Student: The binder covers a mostly helical surface, rich in charged side chains, on a bacterial GntR family transcriptional regulator.

The target sequence is: MIRADIIAGRHPAGGHLREEQLAEAIGVSRTPVREALRRLAAEGLIKFVPNHGAFVNSWSADDLRKIFDLRALLESTAAGQAAPRMTPQAIDRLRELAAGMVELADHRAEGYLERISDLNRAFHDIIMKTADNERLSGSVVRTIEFPIVHRTFQRYRPADLRRSLNHHWELIDAFEARDAEWASAVMRAHVLAAKHVMLSRSPSAGEGDAAAAPRPPARRVKRPTGRL

The starting nanobody is: QVQLVESGGGLVQPGGSLRLSCVDSRSIISRSFPNWYRQAPGKERELVAALAPYIEPIYADSVKGRFTISRDNAKNTVYLQMRDLKPEDTAVYYCNLLDIYTGERSPWGQGTQVTVSS

The predicted pose of the binder on its target:
């Protein structure tokens, strides 16, 4: 419940999450709320600030740029290292996942983007595992921010999503050919295309809020940022 | 040349049941994810049901709970079990395959007509 509210924007980025208010709104004691907040912090959706409580994480445009640039380097390297090591079984799994994402995208049932994101994670996990480089995969895990990946899919227009899904098929072709340079190039383009969507369609706080977001529940303490 | 053959349609009373079948002459169902679509007169073709790995079967809201998609890889056949049929289910029904090797959908067959008349 709290995770869904954060993803939907009902708890704005940088917003304070008060245990008592959440417990009252949900109708439970504070203990299960505290446990939920710990899990959300482990996922990177929130952070604890000593003596001030829990807050919804936010990333500046500069943070996103740095994250995506590092992702492009690490993930493309991993795809290249995975290519000569791919087994027919791993490639078949990649095909099933890629096709499943196409089915979800074509049907567009409620929640389909979250499901696509889950299949996408499984797709990339196979690549990381196949690369068999613990140092590299550890760096990828530390760099990939699950909430950012989810938000990327939410911001894709149909053409962006189609391009992203087509990259999966081209990666599979490169893996079947065991072409490390081809696999690395496609993965790099794939990550950089996602970066473009996130940065070009993640408007600066002032302008994007005016154009894209529904009204915040705002009150007096201020506008969405209060410190404008 | 047609590679998918749909059958099992017909005229049925409201509340009745039909089971549609789709046979693939190239025997690629086992490496494909089957779908059923339908097209009512004057309307666009719409997804009715889809099988996909790692997720629950997908159904259009209008048929959820009444229709069941399934397949039999040994018989190279995809099924759509339709129960509690309603006049708005009247349409030509088509199966379609998403080939996991190419990422492409099969050509459309001729379909099978389902008519639900009160």
């Amino acid at each position: 419940m709290i995770r869904a509210d954060i993803i939907a924007g009902r708890h704005p980025a940088g917003g304070h999450l008060r245990e008592e208010q959440l417990a009252e709104a949900i109708g439970v004691s504070r203990t299960p709320v505290r446990e939920a907040l710990r899990r959300l912090a482990a996922e990177g959706l929130i952070k604890f600030v000593p003596n001030h409580g829990a807050f919804v994480n936010s990333w500046s445009a500069d943070d996103l740029r740095k994250i995506f640039d590092l992702r492009a380097l690490l993930e493309s390297t991993a795809a290249g290292q995975a290519a000569p090591r791919m087994t027919p079984q791993a490639i078949d799994r990649l095909r099933e996942l890629a096709a499943g994402m196409v089915e979800l995208a074509d049907h567009r049932a409620e929640g389909y983007l979250e499901r696509i994101s889950d299949l996408n994670r499984a797709f990339h996990d196979i690549i990381m595992k196949t690369a068999d480089n613990e140092r590299l995969s550890g760096s990828v895990v530390r760099t990939i921010e699950f909430p950012i990946v989810h938000r990327t899919f939410q911001r894709y227009r149909p053409a962006d999503l189609r391009r992203s899904l087509n990259h999966h098929w081209e990666l599979i072709d490169a893996f079947e050919a065991r072409d490390a340079e081809w696999a690395s190039a496609v993965m790099r383009a794939h990550v950089l295309a996602a970066k473009h969507v996130m940065l070009s369609r993640s408007p600066s706080a002032g302008e994007g809020d005016a154009a894209a977001a529904p009204r915040p529940p705002a009150r007096r303490v201020k506008r969405p940022t209060g410190r404008l | 040349q047609v590679q998918l053959v749909e059958s099992g349609g017909g005229l049925v009373q409201p509340g009745g049941s039909l089971r549609l079948s789709c046979v693939d002459s190239r025997s690629i169902i086992s490496r494909s994810f089957p779908n059923w679509y339908r097209q009512a007169p004057g309307k666009e073709r719409e997804l009715v049901a889809a099988l996909a790995p790692y997720i629950e079967p997908i159904y259009a809201d209008s048929v959820k709970g009444r229709f069941t998609i399934s397949r039999d890889n040994a018989k190279n056949t995809v099924y759509l079990q339709m129960r509690d049929l309603k006049p708005e289910d009247t349409a030509v029904y088509y199966c379609n395959l998403l080939d996991i090797y190419t990422g492409e959908r099969s050509p459309w067959g001729q379909g099978t007509q389902v008519t639900v008349s009160s």

How does it sit there?

Tutor: All structures and binding effects here come from computation rather than measurement. Numbering runs sequentially along each chain, without an antibody scheme. The binder's F33 in CDR1 lies against target E96, A99 and E103, while Y54 in CDR2 hydrogen-bonds to target R93 and E96. In CDR3, R105 forms salt bridges with target E103 and D106. Each mutant is compared with the parent, meaning the best design so far.

Student: What does G103R do in the binder's CDR3?

Tutor: It is expected to leave affinity about the same. The glycine only grazes target W169, whereas arginine rests against it, hydrogen-bonds to its backbone and pairs with target D173. The binder also shifts, bringing its D61 near the likewise negative target E110, which may offset the gain. The parent stays.

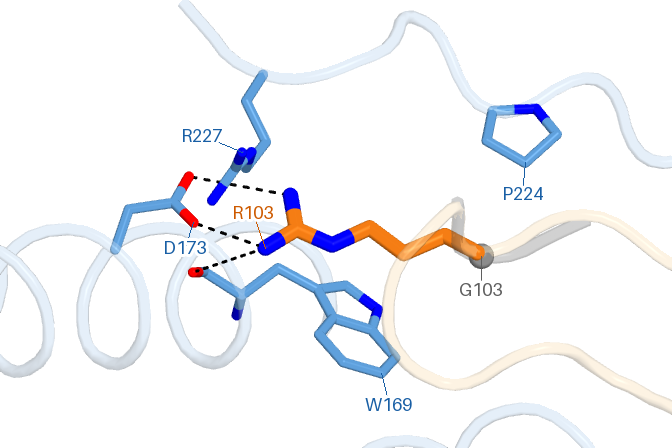
G103R, with the old binder laid onto the new pose, shows the old residue in gray, the new in orange, and target W169, D173, P224 and R227 in blue. Here and below, any dashes link polar atoms that lie close in one sampled model; the text follows the consensus of the predictions, so the two can differ.

Student: And S106L, in the same loop?

Tutor: The modelled interaction gets stronger, and this mutant becomes the parent. Neither side chain keeps a contact with the target, so the effect seems indirect. The binder repositions: its R31 gains salt bridges to target D92 and E96, while its F33 leaves target E96, A99 and E103.

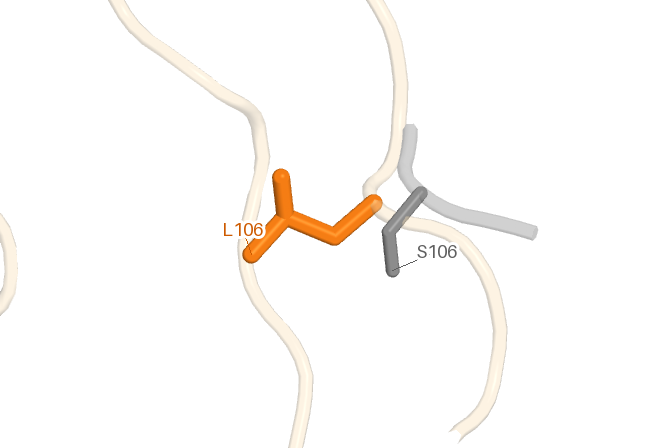
S106L is shown with no target residue near enough to draw.

Student: How does L97K in CDR3 fare?

Tutor: It is expected to reduce affinity sharply and is dropped. Both side chains merely brush target E103, but the binder moves, and its R31 loses the salt bridge to target E96. Putting a charge in a hydrophobic position may disturb the base of the loop.

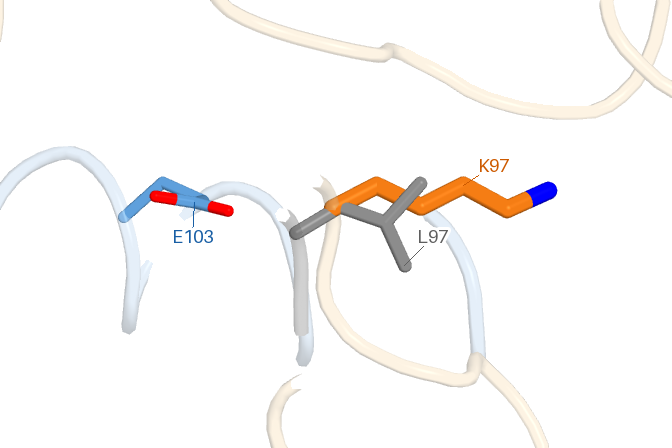
L97K appears beside target E103.

Student: What about P53D+I100L+G103R, spanning CDR2 and CDR3?

Tutor: Together they are expected to enhance affinity, and all three carry forward. Binder D53 trades proline's contacts with target G100, L104 and L119 for a backbone hydrogen bond to target E96, despite their like charges. Binder L100 keeps target R95 but loses A99, and R103 again meets target W169 and D173. As the pose shifts, the binder's F33 regains its contacts and R31 loses its salt bridges. No single replacement can take the credit.

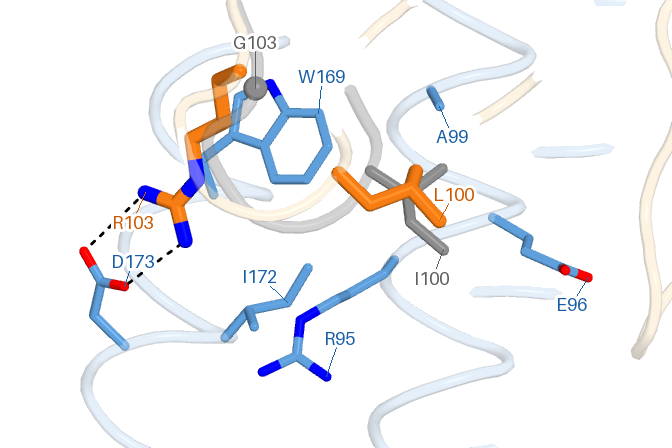
I100L+G103R is drawn with target R95, E96, A99, W169, I172 and D173.

Student: What happens with Y54R in CDR2?

Tutor: Predicted affinity hardly moves, so the parent stands. Like tyrosine, arginine lies against target D92, R93 and E96, and it adds salt bridges to the two acids. Exposed ion pairs must compete with water, which may be why they bring no clear gain.

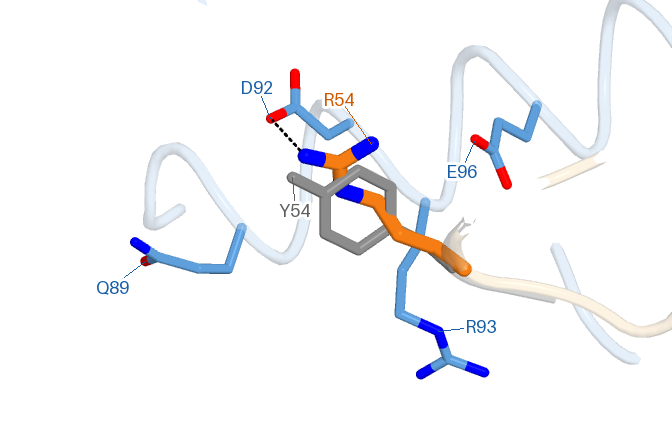
Y54R is shown among target Q89, D92, R93 and E96.

Student: And F33L+Y54R+R105G, one in each CDR?

Tutor: The modelled interaction gets far weaker, and the mutant is set aside. It cannot be placed reliably on the target, so its contacts are unknown. Since Y54R alone is tolerated, suspicion falls on losing the binder's F33 ring, its R105 salt bridges to target E103 and D106, or both.

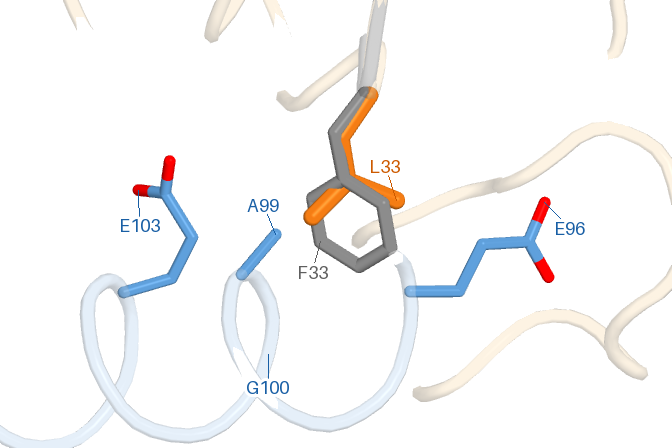
F33L is laid onto the earlier design's pose, beside target E96, A99, G100 and E103.

Student: What comes of Y101E in CDR3?

Tutor: Expected affinity is essentially unchanged, and the parent is retained. Tyrosine leans on target R95 and hydrogen-bonds to it, while glutamate makes no lasting contact despite its complementary charge. That tyrosine contact appears dispensable here.

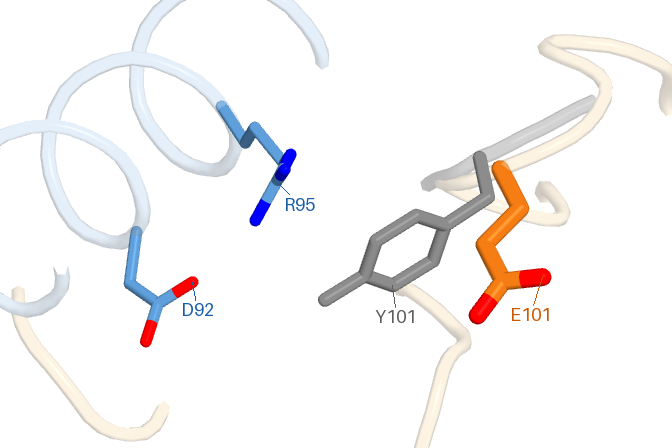
Y101E appears with target D92 and R95.

Student: How about L100W next door?

Tutor: This replacement is expected to reduce affinity greatly, so leucine stays. Tryptophan reaches beyond target R95 to D92 and E96, but binder I55 loses its packing and backbone hydrogen bond with that E96. The bulky ring may crowd CDR2 off the helix.

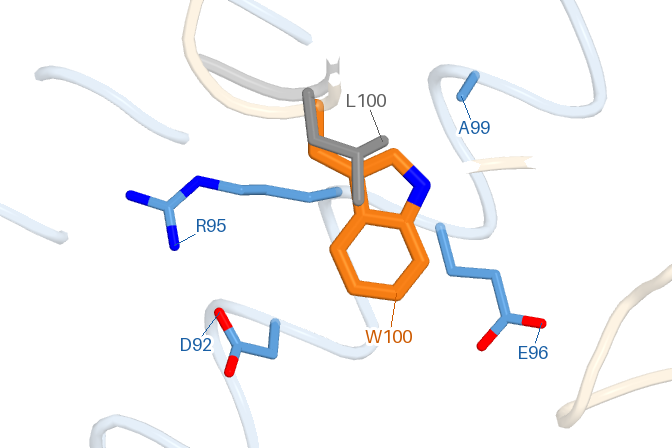
L100W is drawn against target D92, R95, E96 and A99.

Student: What does reversing a CDR3 charge with R105E do?

Tutor: It makes the modelled interaction much weaker and is not kept. The salt bridges to target E103 and D106 vanish, and in the shifted pose glutamate only skims target P217 and R219. Binder N35 also loses its hydrogen bond to target E103. The acidic patch probably favors a positive partner and repels a negative one.

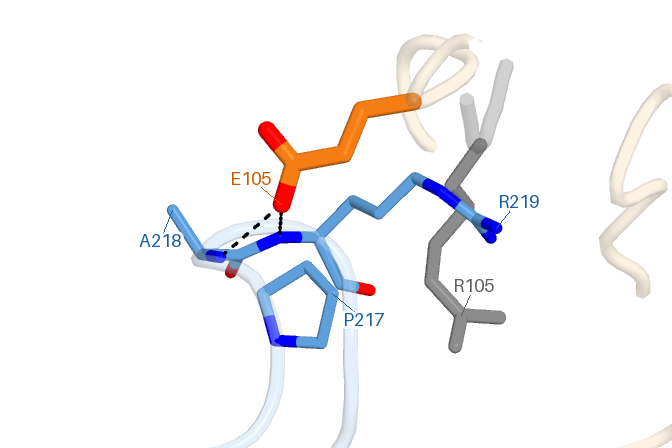
R105E is shown near target P217, A218 and R219, with the old binder laid onto the new pose.

Student: And R31I+F33Q+E104K, in CDR1 and CDR3?

Tutor: The combination is expected to reduce affinity, leaving the parent in place. Binder positions 31 and 104 make no stable contact before or after. Binder Q33 still touches target A99 but exchanges the ring's broader packing for hydrogen bonds to the backbone of target E96 and G100. A nonpolar side chain may suit that spot better, though the two charge changes could also matter.

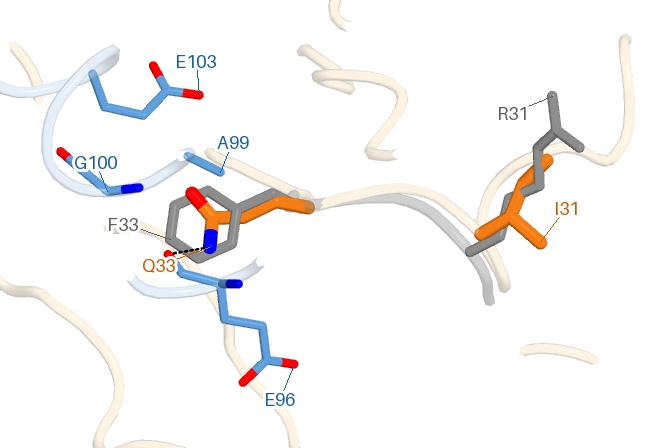
R31I+F33Q appears with target E96, A99, G100 and E103.

Student: What about I28L+D53G+L100I, across all three loops?

Tutor: Here the modelled interaction gets much weaker, and none is kept. The contacts explain little: binder residue 28 stays off the target, G53 keeps the backbone bond to target E96, and I100 still touches target R95. Binder Y101 moves its hydrogen bond from target R95 to D92. Glycine might loosen CDR2, but its effect is not isolated.

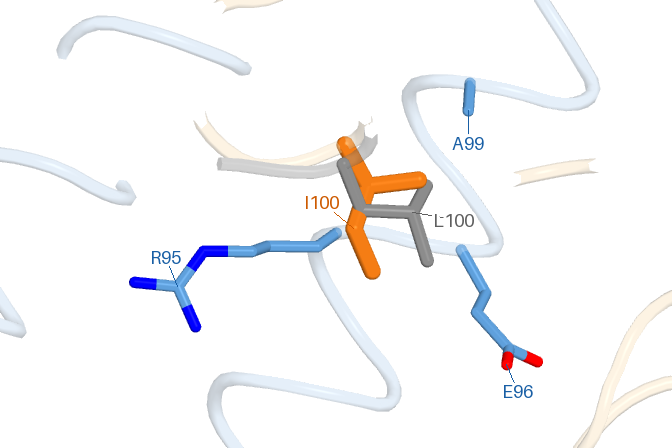
L100I is drawn with target R95, E96 and A99, the old binder laid onto the new pose.

Student: What does I58V do in CDR2?

Tutor: It is expected to reduce affinity, so isoleucine remains. Valine, one carbon smaller, no longer rests on target G100. Binder D61 gains a salt bridge to target R115, while binder R45 loses a backbone bond to target H107. Because glycine has no side chain, reaching the helix there may take the longer residue.

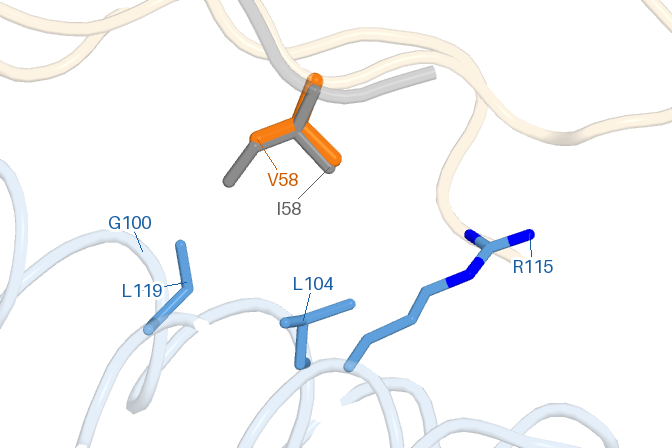
I58V is shown with target G100, L104, R115 and L119.

Student: And Y54I+I58T+Y59F, all in CDR2?

Tutor: A far weaker modelled interaction results, and the parent holds. Binder I54 loses target D92, T58 gives up target G100 for a hydrogen bond to target R115, and F59 loses tyrosine's backbone bond to that arginine. Binder I55's backbone bond to target E96 goes too, suggesting that the whole loop sits less well.

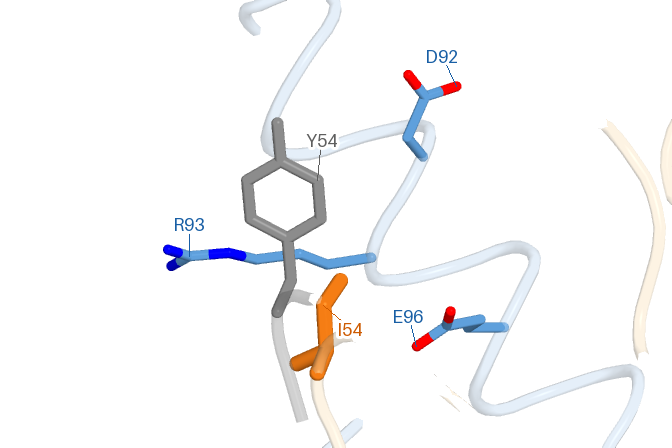
Y54I appears beside target D92, R93 and E96.

Student: How does F33L+Y54R+L106A turn out?

Tutor: It is expected to enhance affinity and becomes the parent. Binder L33 touches only target A99, R54 pairs with target D92 and E96, and A106 has no stable contact. New packing joins binder Y37, I58 and L100 to target E103, L104 and E96, respectively, so the smaller side chains may let the surfaces settle together. Credit is shared, but the contrast with F33L+Y54R+R105G again suggests that binder R105 matters.

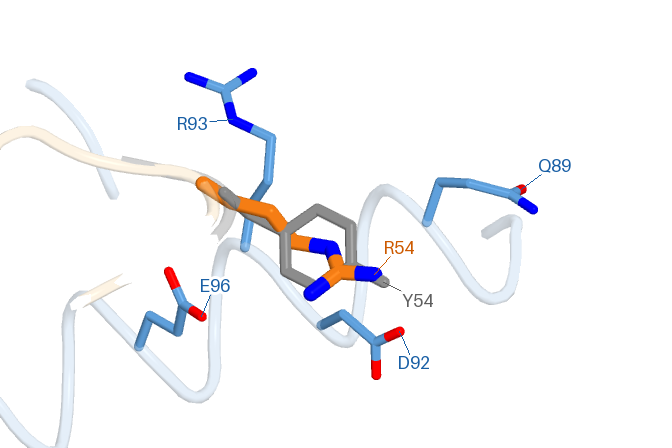
Y54R is drawn with target Q89, D92, R93 and E96.

Student: What follows from L33H+I58V+Y101Q?

Tutor: The modelled interaction weakens greatly, and the mutant is discarded. No dependable pose emerges. In the parent, these positions meet target A99, G100, L104 and R95, so several supports change at once. I58V is unfavorable alone in the previous parent and may contribute here.

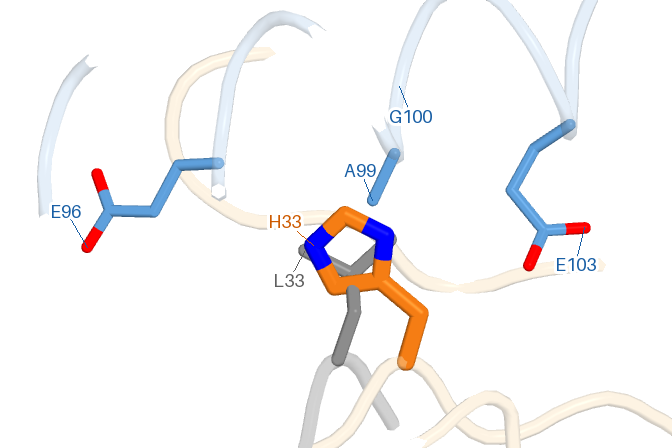
L33H is shown with target E96, A99, G100 and E103.

Student: And I29V+R31I+A52G, in CDR1 and CDR2?

Tutor: Predicted affinity stays about level, and the parent is unchanged. Binder positions 29 and 31 hold no contact either way. Binder G52 loses most of alanine's contact with target E96, but binder L33 now reaches that residue and R54 adds a backbone bond to target R93, perhaps compensating.

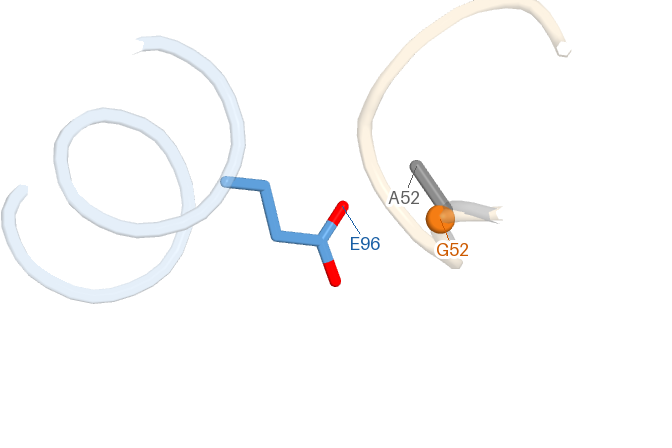
A52G appears next to target E96.

Student: Which design comes out best overall?

Tutor: It carries F33L+P53D+Y54R+I100L+G103R+S106A relative to the start. Its modelled interaction is far stronger, and its interface is predicted with confidence.

Its sequence is: QVQLVESGGGLVQPGGSLRLSCVDSRSIISRSLPNWYRQAPGKERELVAALADRIEPIYADSVKGRFTISRDNAKNTVYLQMRDLKPEDTAVYYCNLLDLYTRERAPWGQGTQVTVSS

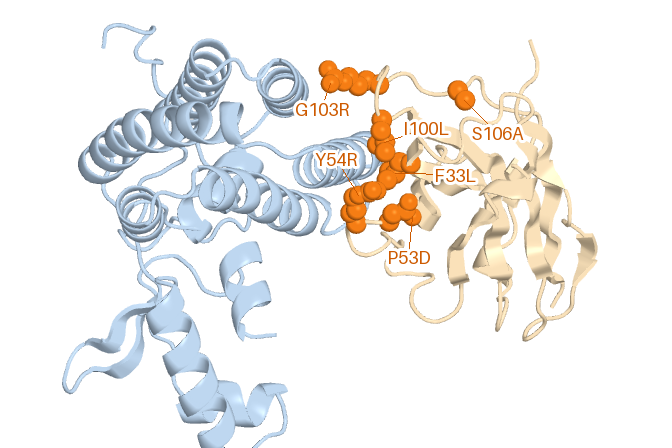
The whole final complex shows the target in pale blue and the binder in pale orange, with side chains that differ from the start as orange spheres.

Student: So what does this target want from a binder?

Tutor: The predictions favor arginines facing the target's acids, most clearly binder R105 against target E103 and D106. The best design also pairs its R54 with target D92 and E96, and its R103 with target W169 and D173, although neither replacement helps alone.

Between these charges, the predictions favor medium-sized nonpolar side chains: binder L33 on target A99, I58 on target G100 and L104, and L100 on target R95 and E96. Hydrogen bonds complete the fit, with backbone bonds linking binder positions 53 to 55 to target E96, and binder N35 and Y37 meeting target E103.

In the binder, they argue against an acid at 105, lysine at 97, tryptophan at 100 and a shorter side chain at 58, and more tentatively against polar residues at 33. An added contact is worth judging by what it displaces elsewhere.